# Reshaping a nanobody's interface with ParE

The nanobody in this study covered a largely helical face of plasmid stabilization protein ParE from Pseudomonadota, along with the protein's N-terminal segment. This surface combined hydrophobic side chains, charged groups and backbone available for hydrogen bonding.

Target sequence: MSVTVDFTTEAIRDLSAIARYTDDTWGREQAFRYAELLNKRFVDIAEGRLFSKVLFPKYPHVRVCRCEHHYIFFMSPPESRKPVILGVLHERMNLLARLKDRL

Starting nanobody: QVQLQESGGGLVQPGGSLRLSCAASGFTLGNYDNYWVRQAPEKGLEWVSTISAGGGTTYYKDSVKGRFTVSRDNAKNTLYLQMNSLKPEDAAQYYCATGLSGIFIILYRGQGTQVTVSS

This is the structural model for those sequences.
């Protein structure tokens, strides 16, 4: 069984930072548990099973959903049925400032 | 086609041993972090062990340290879990999984093999 979403380079960097922070803060078992919550949300995104919204009206193709303390930003390219994860950002970050260079 | 296929599960008595195998095809295991994870009935997925990409550094959940050994044979593209001194709480469906180095996001996971420890 494989993950059915794509990731941008920036999204992978976001995920690496989360993994390092959670492992450093809570240890490997809890870091894996947190990553598993994200894994489940990526599957939900791929299968269209969750509620998402447009947070930034200027970028109507960018949708967002929440996982614990992070927002997951994604889009579905018109030619592809496979969503692309654009970023995974902590809820306390300036979300637009962090995303606009990626959009 | 990417595939991970676990084998080696079974029924053992407490204190017994099992060796799990996970054969990979369609990609090279050593380019990724490889995990053993397990799931008991009505419980969430639990991390058991990691062997890292490249150099093969190993990590273990505290409750299995000293009893379980993870290894990878890169020539056979196969991941192993040697389980000794098995306890009833080790009974679970065991999966091998693969992810990008340092991320824990699972890219591939097998169908699992059952380990039962009977009294």
């Amino acid at each position: 069984m494989s993950v059915t979403v794509d990731f941008t380079t920036e999204a992978i960097r976001d995920l690496s930072a989360i993994a390092r922070y959670t492992d450093d803060t809570w240890g490997r078992e809890q870091a894996f548990r947190y990553a598993e919550l994200l894994n489940k949300r990526f599957v939900d995104i791929a299968e269209g099973r969750l509620f998402s919204k447009v947070l930034f009206p200027k970028y109507p193709h960018v949708r967002v959903c929440r996982c614990e303390h992070h927002y997951i930003f994604f889009m579905s390219p018109p030619e592809s049925r496979k969503p692309v994860i654009l970023g995974v950002l902590h809820e306390r970050m300036n979300l637009l400032a962090r995303l606009k260079d990626r959009l | 086609q990417v595939q991970l296929q676990e084998s080696g599960g079974g029924l053992v008595q407490p204190g017994g041993s099992l060796r799990l195998s996970c054969a990979a095809s369609g990609f090279t295991l050593g380019n990724y972090d490889n995990y053993w994870v397990r799931q008991a009935p009505e419980k969430g997925l639990e991390w058991v062990s990691t062997i890292s990409a490249g150099g093969g550094t190993t990590y273990y959940k505290d409750s299995v340290k000293g009893r379980f050994t993870v290894s990878r044979d890169n020539a056979k593209n196969t991941l192993y879990l040697q389980m000794n001194s098995l306890k009833p709480e080790d009974a679970a469906q065991y999966y091998c999984a693969t992810g990008l180095s340092g991320i824990f996001i699972i890219l591939y996971r097998g169908q699992g093999t059952q380990v039962t420890v009977s009294s």

All structures and changes in binding were computed, not measured. Residues are numbered sequentially along each chain, without an antibody numbering scheme.

At the start, the binder's framework residues Val37, Leu45 and Trp47 gathered around target Phe32. Its Lys61 formed a salt bridge with target Glu29, and Tyr59 in CDR2 lay against target Arg28. The CDR3 loop stretched across the helices toward ParE's N-terminus, where binder Arg109 paired its backbone with that of target Met1.

## CDR3 across the helical face

In round 1, L100P improved predicted binding and became the running best. Binder Leu100 had rested on target Ile12, whereas proline made no lasting contact, and binder Tyr108 also lost its contact with target Ser2. These losses did not explain the gain. Proline restricts the backbone and may have favored a useful shape in this version of the loop.

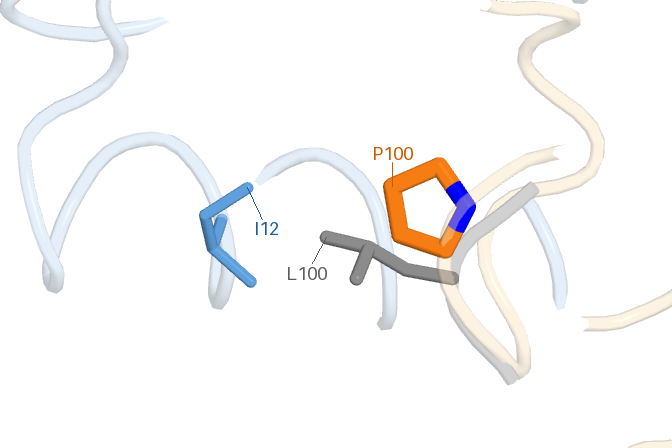
L100P beside target Ile12, with the old side chain in gray, the new one in orange and the target residue in blue. Each close-up shows one of several predicted models, with close polar atoms joined by dashes; a bond that most other predictions lack is treated as absent in the text.

Carrying I103Q and F104H in round 2, the binder was predicted to bind far worse than the running best. Its Ile103 had touched target Leu15 and Ser16, while its Phe104 had lain among target Ala19, Asp23, Arg28, Ala31 and Phe32. The variant could not be placed reliably on ParE and was dropped. Burying more polar groups on this partly hydrophobic surface was probably costly, though neither substitution could be blamed alone.

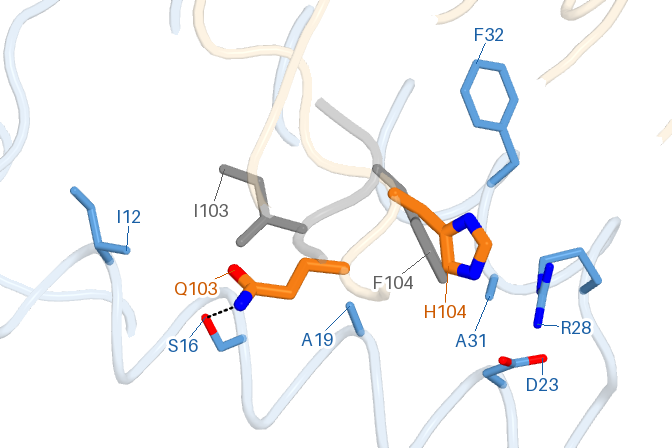
I103Q and F104H with target Ile12, Ser16, Ala19, Asp23, Arg28, Ala31 and Phe32.

When round 3 introduced F104M and L107I, we saw tighter predicted binding, and both were carried forward. Binder Met104 kept the same target neighbors as phenylalanine, offering them a flexible chain in place of a rigid ring. Binder Leu107 had made no consistent contact, but Ile107 settled against target Val3 and formed a backbone-to-backbone hydrogen bond with it. Isoleucine branches at its beta carbon and favors an extended backbone, which might have encouraged this pairing. Either substitution, or both, could have supplied the gain.

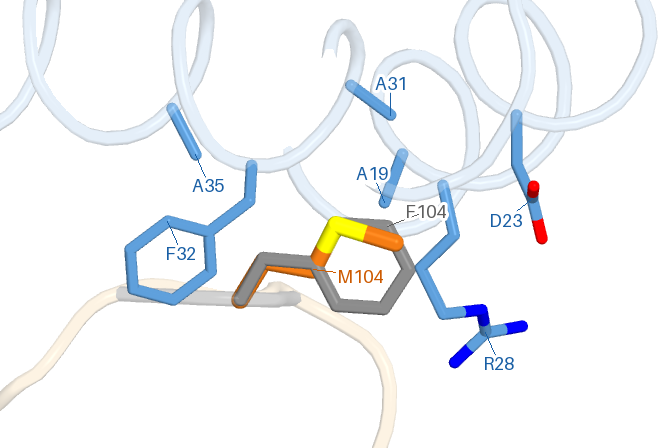
F104M among target Ala19, Asp23, Arg28, Ala31, Phe32 and Ala35.

## The flanks: target Arg28 and the N-terminus

In round 4, Y59R with I107L greatly weakened predicted binding and was discarded. Like tyrosine, binder Arg59 lay against target Arg28. It gained a salt bridge to target Asp23, but also brought its positive charge close to that of Arg28. Meanwhile, binder Leu107 still touched target Val3 without the backbone hydrogen bond. Charge repulsion, the missing aromatic ring or the lost pairing could each have outweighed the new salt bridge.

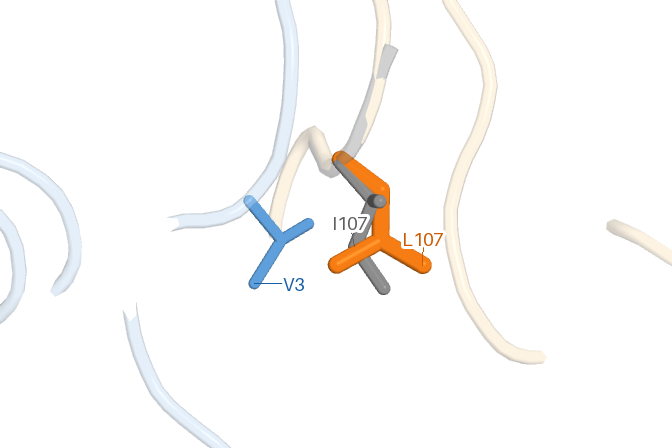
I107L beside target Val3.

With Y59M alone in round 5, the binder was expected to bind far worse than the running best, so Tyr59 stayed. Methionine still touched target Arg28, and the contacts therefore offered no clear explanation. One inference was that a flat aromatic ring, which can stack against an arginine's charged group, suited this site better than the flexible chain of either methionine or arginine.

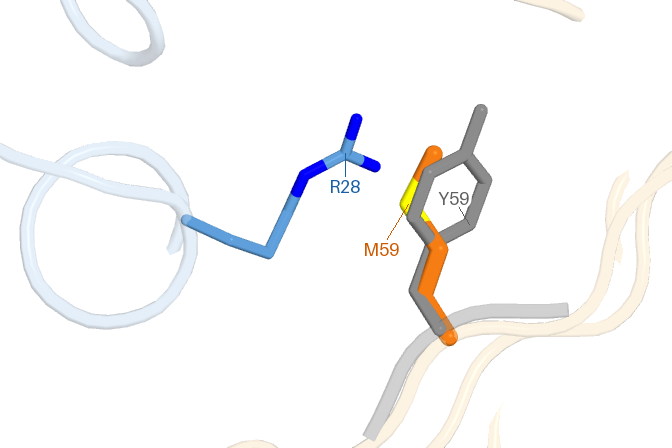
Y59M beside target Arg28.

## CDR3 beside target Phe32 and Asn39

Introducing I106Y in round 6 gave much looser modelled binding, and isoleucine was retained. Binder Ile106 had leaned on target Phe32 while its backbone hydrogen-bonded to target Asn39. Tyrosine kept that bond, lay against Asn39 and added a hydrogen bond to target Glu36, but left Phe32. Elsewhere, binder Ile105 reached target Leu15, and like charges drew together: binder Lys61 near target Arg33, and binder Asp62 near target Glu29. The new contacts apparently could not compensate for the altered packing and repulsion.

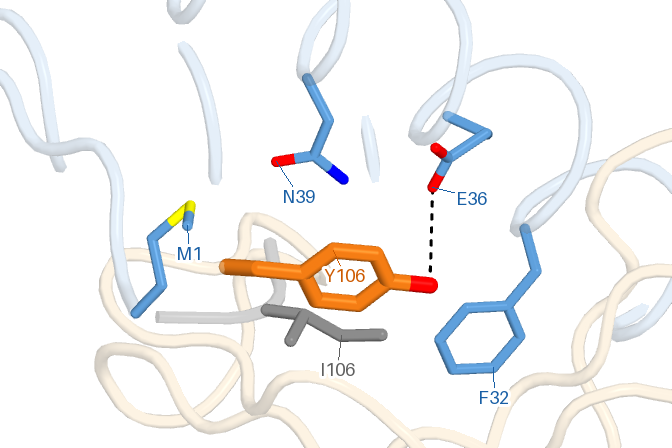
I106Y with target Met1, Phe32, Glu36 and Asn39.

In round 7, I105V with I106F sharply weakened computed binding, and neither was kept. Binder Ile105 had contacted target Ala35, Asn39 and Phe42; valine gave up Ala35 and picked up target Phe7 and Leu15. Binder Phe106 stayed on target Phe32 but lost the hydrogen bond to Asn39. The backbone of binder Met104 bonded there instead, and that residue withdrew from target Ala19 and Asp23. Binder Asp62 again approached target Glu29. The pair seemed to have reseated the loop unfavorably, despite remaining hydrophobic.

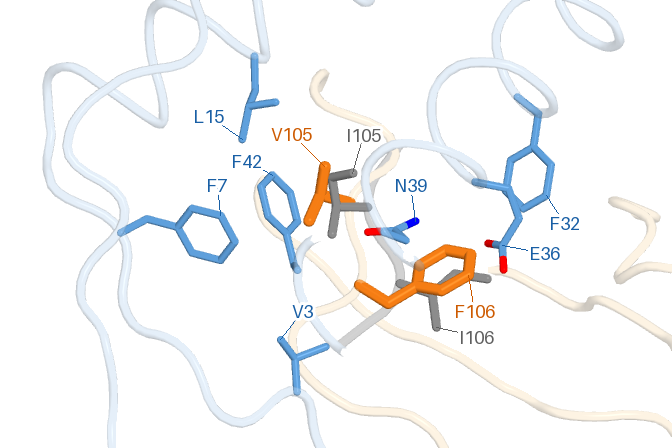
I105V and I106F with target Val3, Phe7, Leu15, Phe32, Glu36, Asn39 and Phe42.

Carrying I106Y and I107R in round 8, the binder was predicted to bind far worse than the running best, which stood unchanged. Binder Arg107 exchanged the pairing with target Val3 for contact with target Thr4 and a salt bridge to Asp6, close to the target's positively charged Lys82. Binder Tyr106 again left target Phe32, and the whole nanobody shifted. Although its Trp47 and Tyr59 gained hydrogen bonds, its Val37, Trp47 and Lys61 lost packing against target Phe32, Arg28 and Glu29, respectively. Changes within CDR3 had thus disturbed the framework's fit, plausibly contributing to the loss.

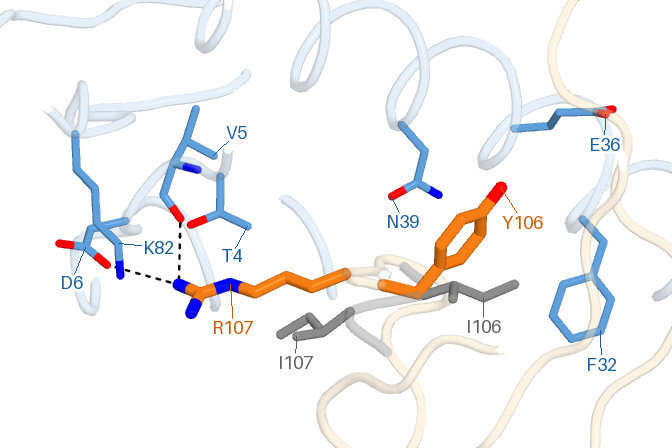
I106Y and I107R with target Thr4, Val5, Asp6, Phe32, Glu36, Asn39 and Lys82.

## The middle of CDR3 over target Leu15 and Ala19

When round 9 introduced I103T, we saw tighter predicted binding and a new running best. Binder Ile103 had been touching target Ile12, Leu15 and Ser16, while the smaller threonine touched only Leu15. Around it, binder Pro100 met target Ile12, binder Ile105 traded target Asn39 for Leu15, and binder Arg109 regained its backbone hydrogen bond with target Met1. The benefit may have come from how the rest of the loop settled.

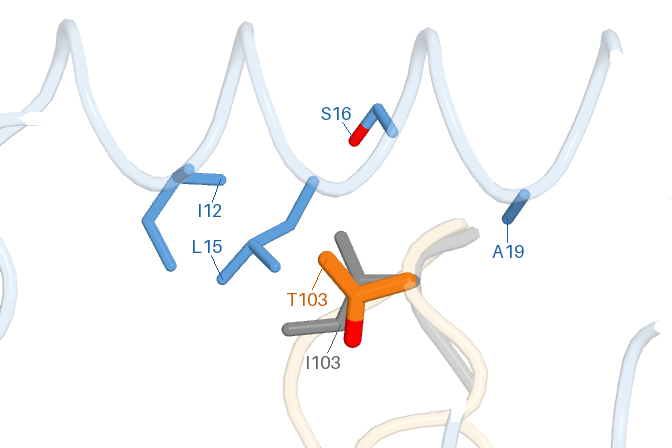
I103T with target Ile12, Leu15, Ser16 and Ala19.

In round 10, T103Y with M104I greatly weakened predicted binding and was set aside. Binder Thr103 had rested on target Leu15, and binder Met104 had spanned the patch between target Ala19 and Phe32. No dependable bound arrangement emerged for the variant. A bulky ring next to a newly branched residue might have been hard to accommodate, but there were no reliable contacts to confirm this.

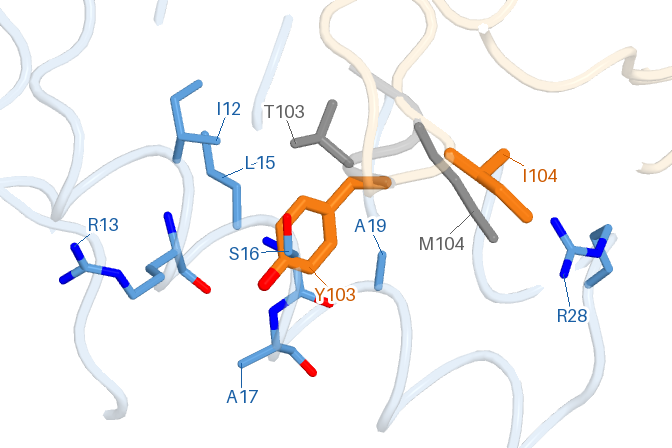
T103Y and M104I laid onto the earlier design's pose, with target Ile12, Arg13, Leu15, Ser16, Ala17, Ala19 and Arg28.

With T103V in round 11, the binder was expected to bind far worse than the running best, so threonine remained. Valine touched target Leu15 and Ser16, but binder Ile107 lost its backbone bond to target Val3, and binder Tyr108 left target Ser2. Valine is nearly threonine's shape, with a methyl replacing the hydroxyl. Since isoleucine had also fared worse than threonine, the hydroxyl probably mattered, although it showed no hydrogen bond to ParE.

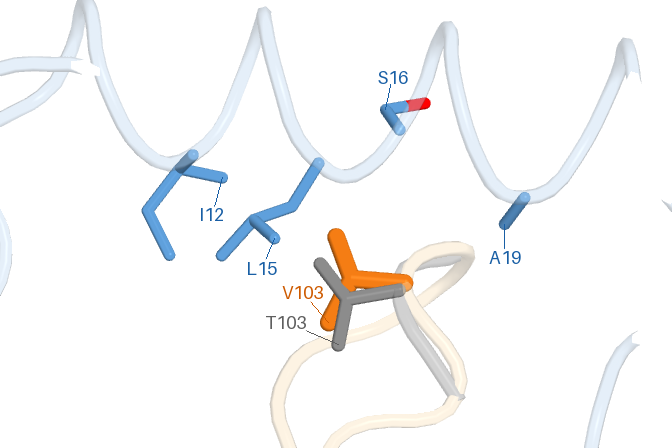
T103V with target Ile12, Leu15, Ser16 and Ala19.

Introducing M104I alone in round 12 gave looser modelled binding, and methionine was kept. Isoleucine held on to target Ala19, Ala31 and Phe32 and added Ala35, but no longer reached Asp23 or Arg28. Even charged residues offer carbon atoms for packing, and methionine's longer, unbranched chain seemed better able to reach them.

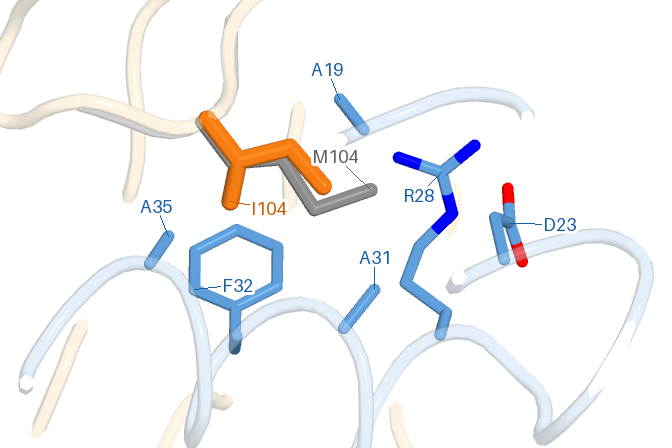
M104I among target Ala19, Asp23, Arg28, Ala31, Phe32 and Ala35.

## CDR3 along the helix bearing target Ile12 and Ser16

In round 13, P100L had essentially no effect on predicted binding, and proline stayed. Leucine contacted target Phe7 as well as Ile12, and binder Tyr108 moved from target Ser2 to Val3. However, binder Met104 lost target Ala19, and binder Ile107 lost its backbone bond to Val3. These changes may have offset one another. Reversing round 1 now cost little, suggesting that proline's earlier advantage had depended on the surrounding sequence.

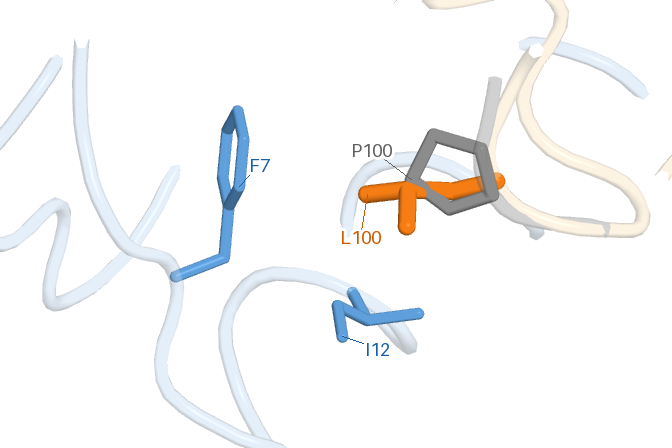
P100L with target Phe7 and Ile12.

Carrying G102R in round 14, the binder was predicted to bind much like the running best, which kept its glycine. Both residues only grazed target Leu15, Ser16 and Ala19. Tolerance of such a large, charged replacement suggested that the side chain could extend toward solvent.

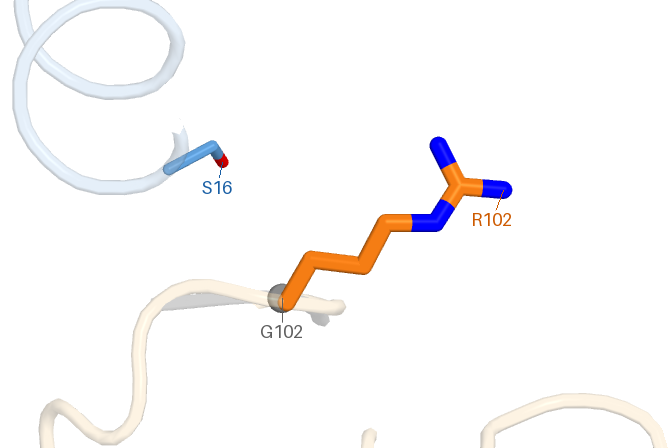
G102R near target Ser16.

When round 15 introduced S101P, computed binding held about steady, and the substitution was not adopted. Serine and proline alike made only glancing contact with target Ser16. Neither the hydroxyl nor a more restricted backbone appeared to matter much at this peripheral position.

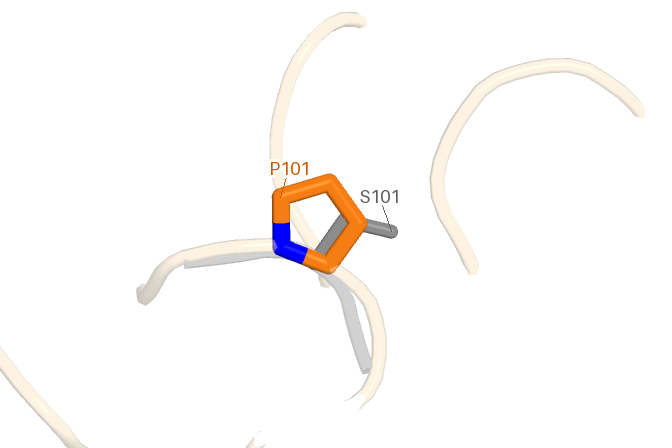
S101P, with no target residue close enough to be drawn.

In round 16, M104G weakened predicted binding and was rejected. Removing the side chain erased its packing against target Ala19, Asp23, Arg28, Ala31 and Phe32, leaving glycine just brushing target Ala35 and Asn39. Binder Tyr108 also lost target Ser2. Together with M104I, this suggested that the site rewarded a side chain long enough to span it.

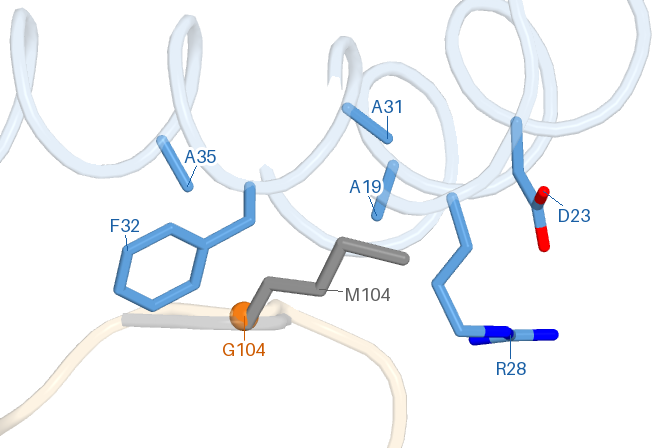
M104G among target Ala19, Asp23, Arg28, Ala31, Phe32 and Ala35.

With P100A in round 17, the binder was expected to bind about as well as the running best, and proline was retained. Alanine scarcely reached target Ile12, where proline had rested. Binder Tyr108 gained contact with target Val3, while binder Ile107 lost its backbone bond to that residue. As in round 13, losing this bond did not necessarily carry a predicted penalty.

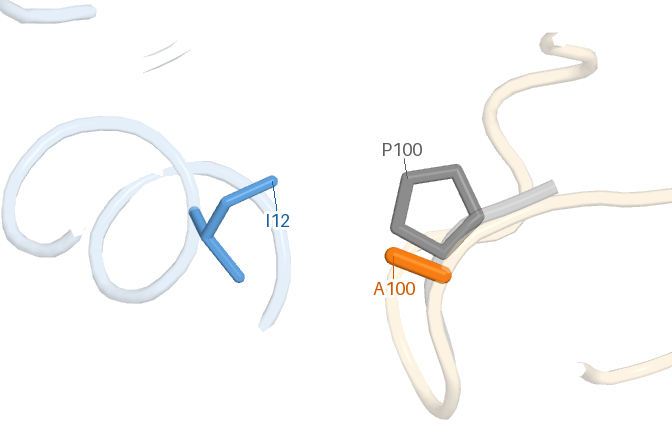
P100A beside target Ile12.

## The whole interface

The best design overall came from round 9 and carried L100P, I103T, F104M and L107I. It was predicted to bind far better than the starting nanobody, and its interface was modelled with confidence.

Final nanobody: QVQLQESGGGLVQPGGSLRLSCAASGFTLGNYDNYWVRQAPEKGLEWVSTISAGGGTTYYKDSVKGRFTVSRDNAKNTLYLQMNSLKPEDAAQYYCATGPSGTMIIIYRGQGTQVTVSS

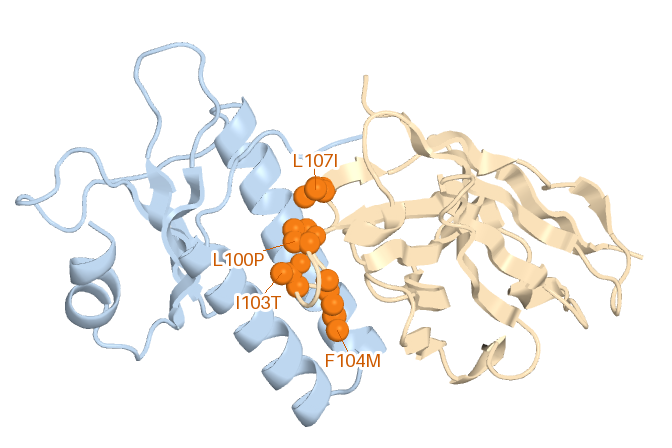
The final complex, with ParE in pale blue, the nanobody in pale orange and the side chains that differ from the start as orange spheres.

The predictions favored a binder whose CDR3 residues 103 to 107 carried the center of the interface. They preferred a small, hydroxyl-bearing Thr103 over target Leu15 and a long, hydrophobic Met104 reaching target Ala19, Asp23, Arg28, Ala31 and Phe32. Branched aliphatic residues followed: Ile105 on target Leu15 and Ala35, Ile106 on target Phe32, and Ile107 paired with target Val3, although positions 105 and 107 were never changed alone. Outside CDR3, they favored aromatic Tyr59 against target Arg28. The binder's Val37, Trp47, Lys61 and Arg109 supplied untested framework contacts, while its positions 100 to 102 tolerated the substitutions tried in the final loop.

The predictions disfavored shortening binder Met104, making position 103 purely hydrophobic or removing the ring at 59. Every variant with an aromatic residue at 106 also fared poorly, as did the polar pair at 103 and 104 and the variants that gained a salt bridge beside a like charge. On this surface, they favored preserving the fit of the whole loop over adding individual polar contacts.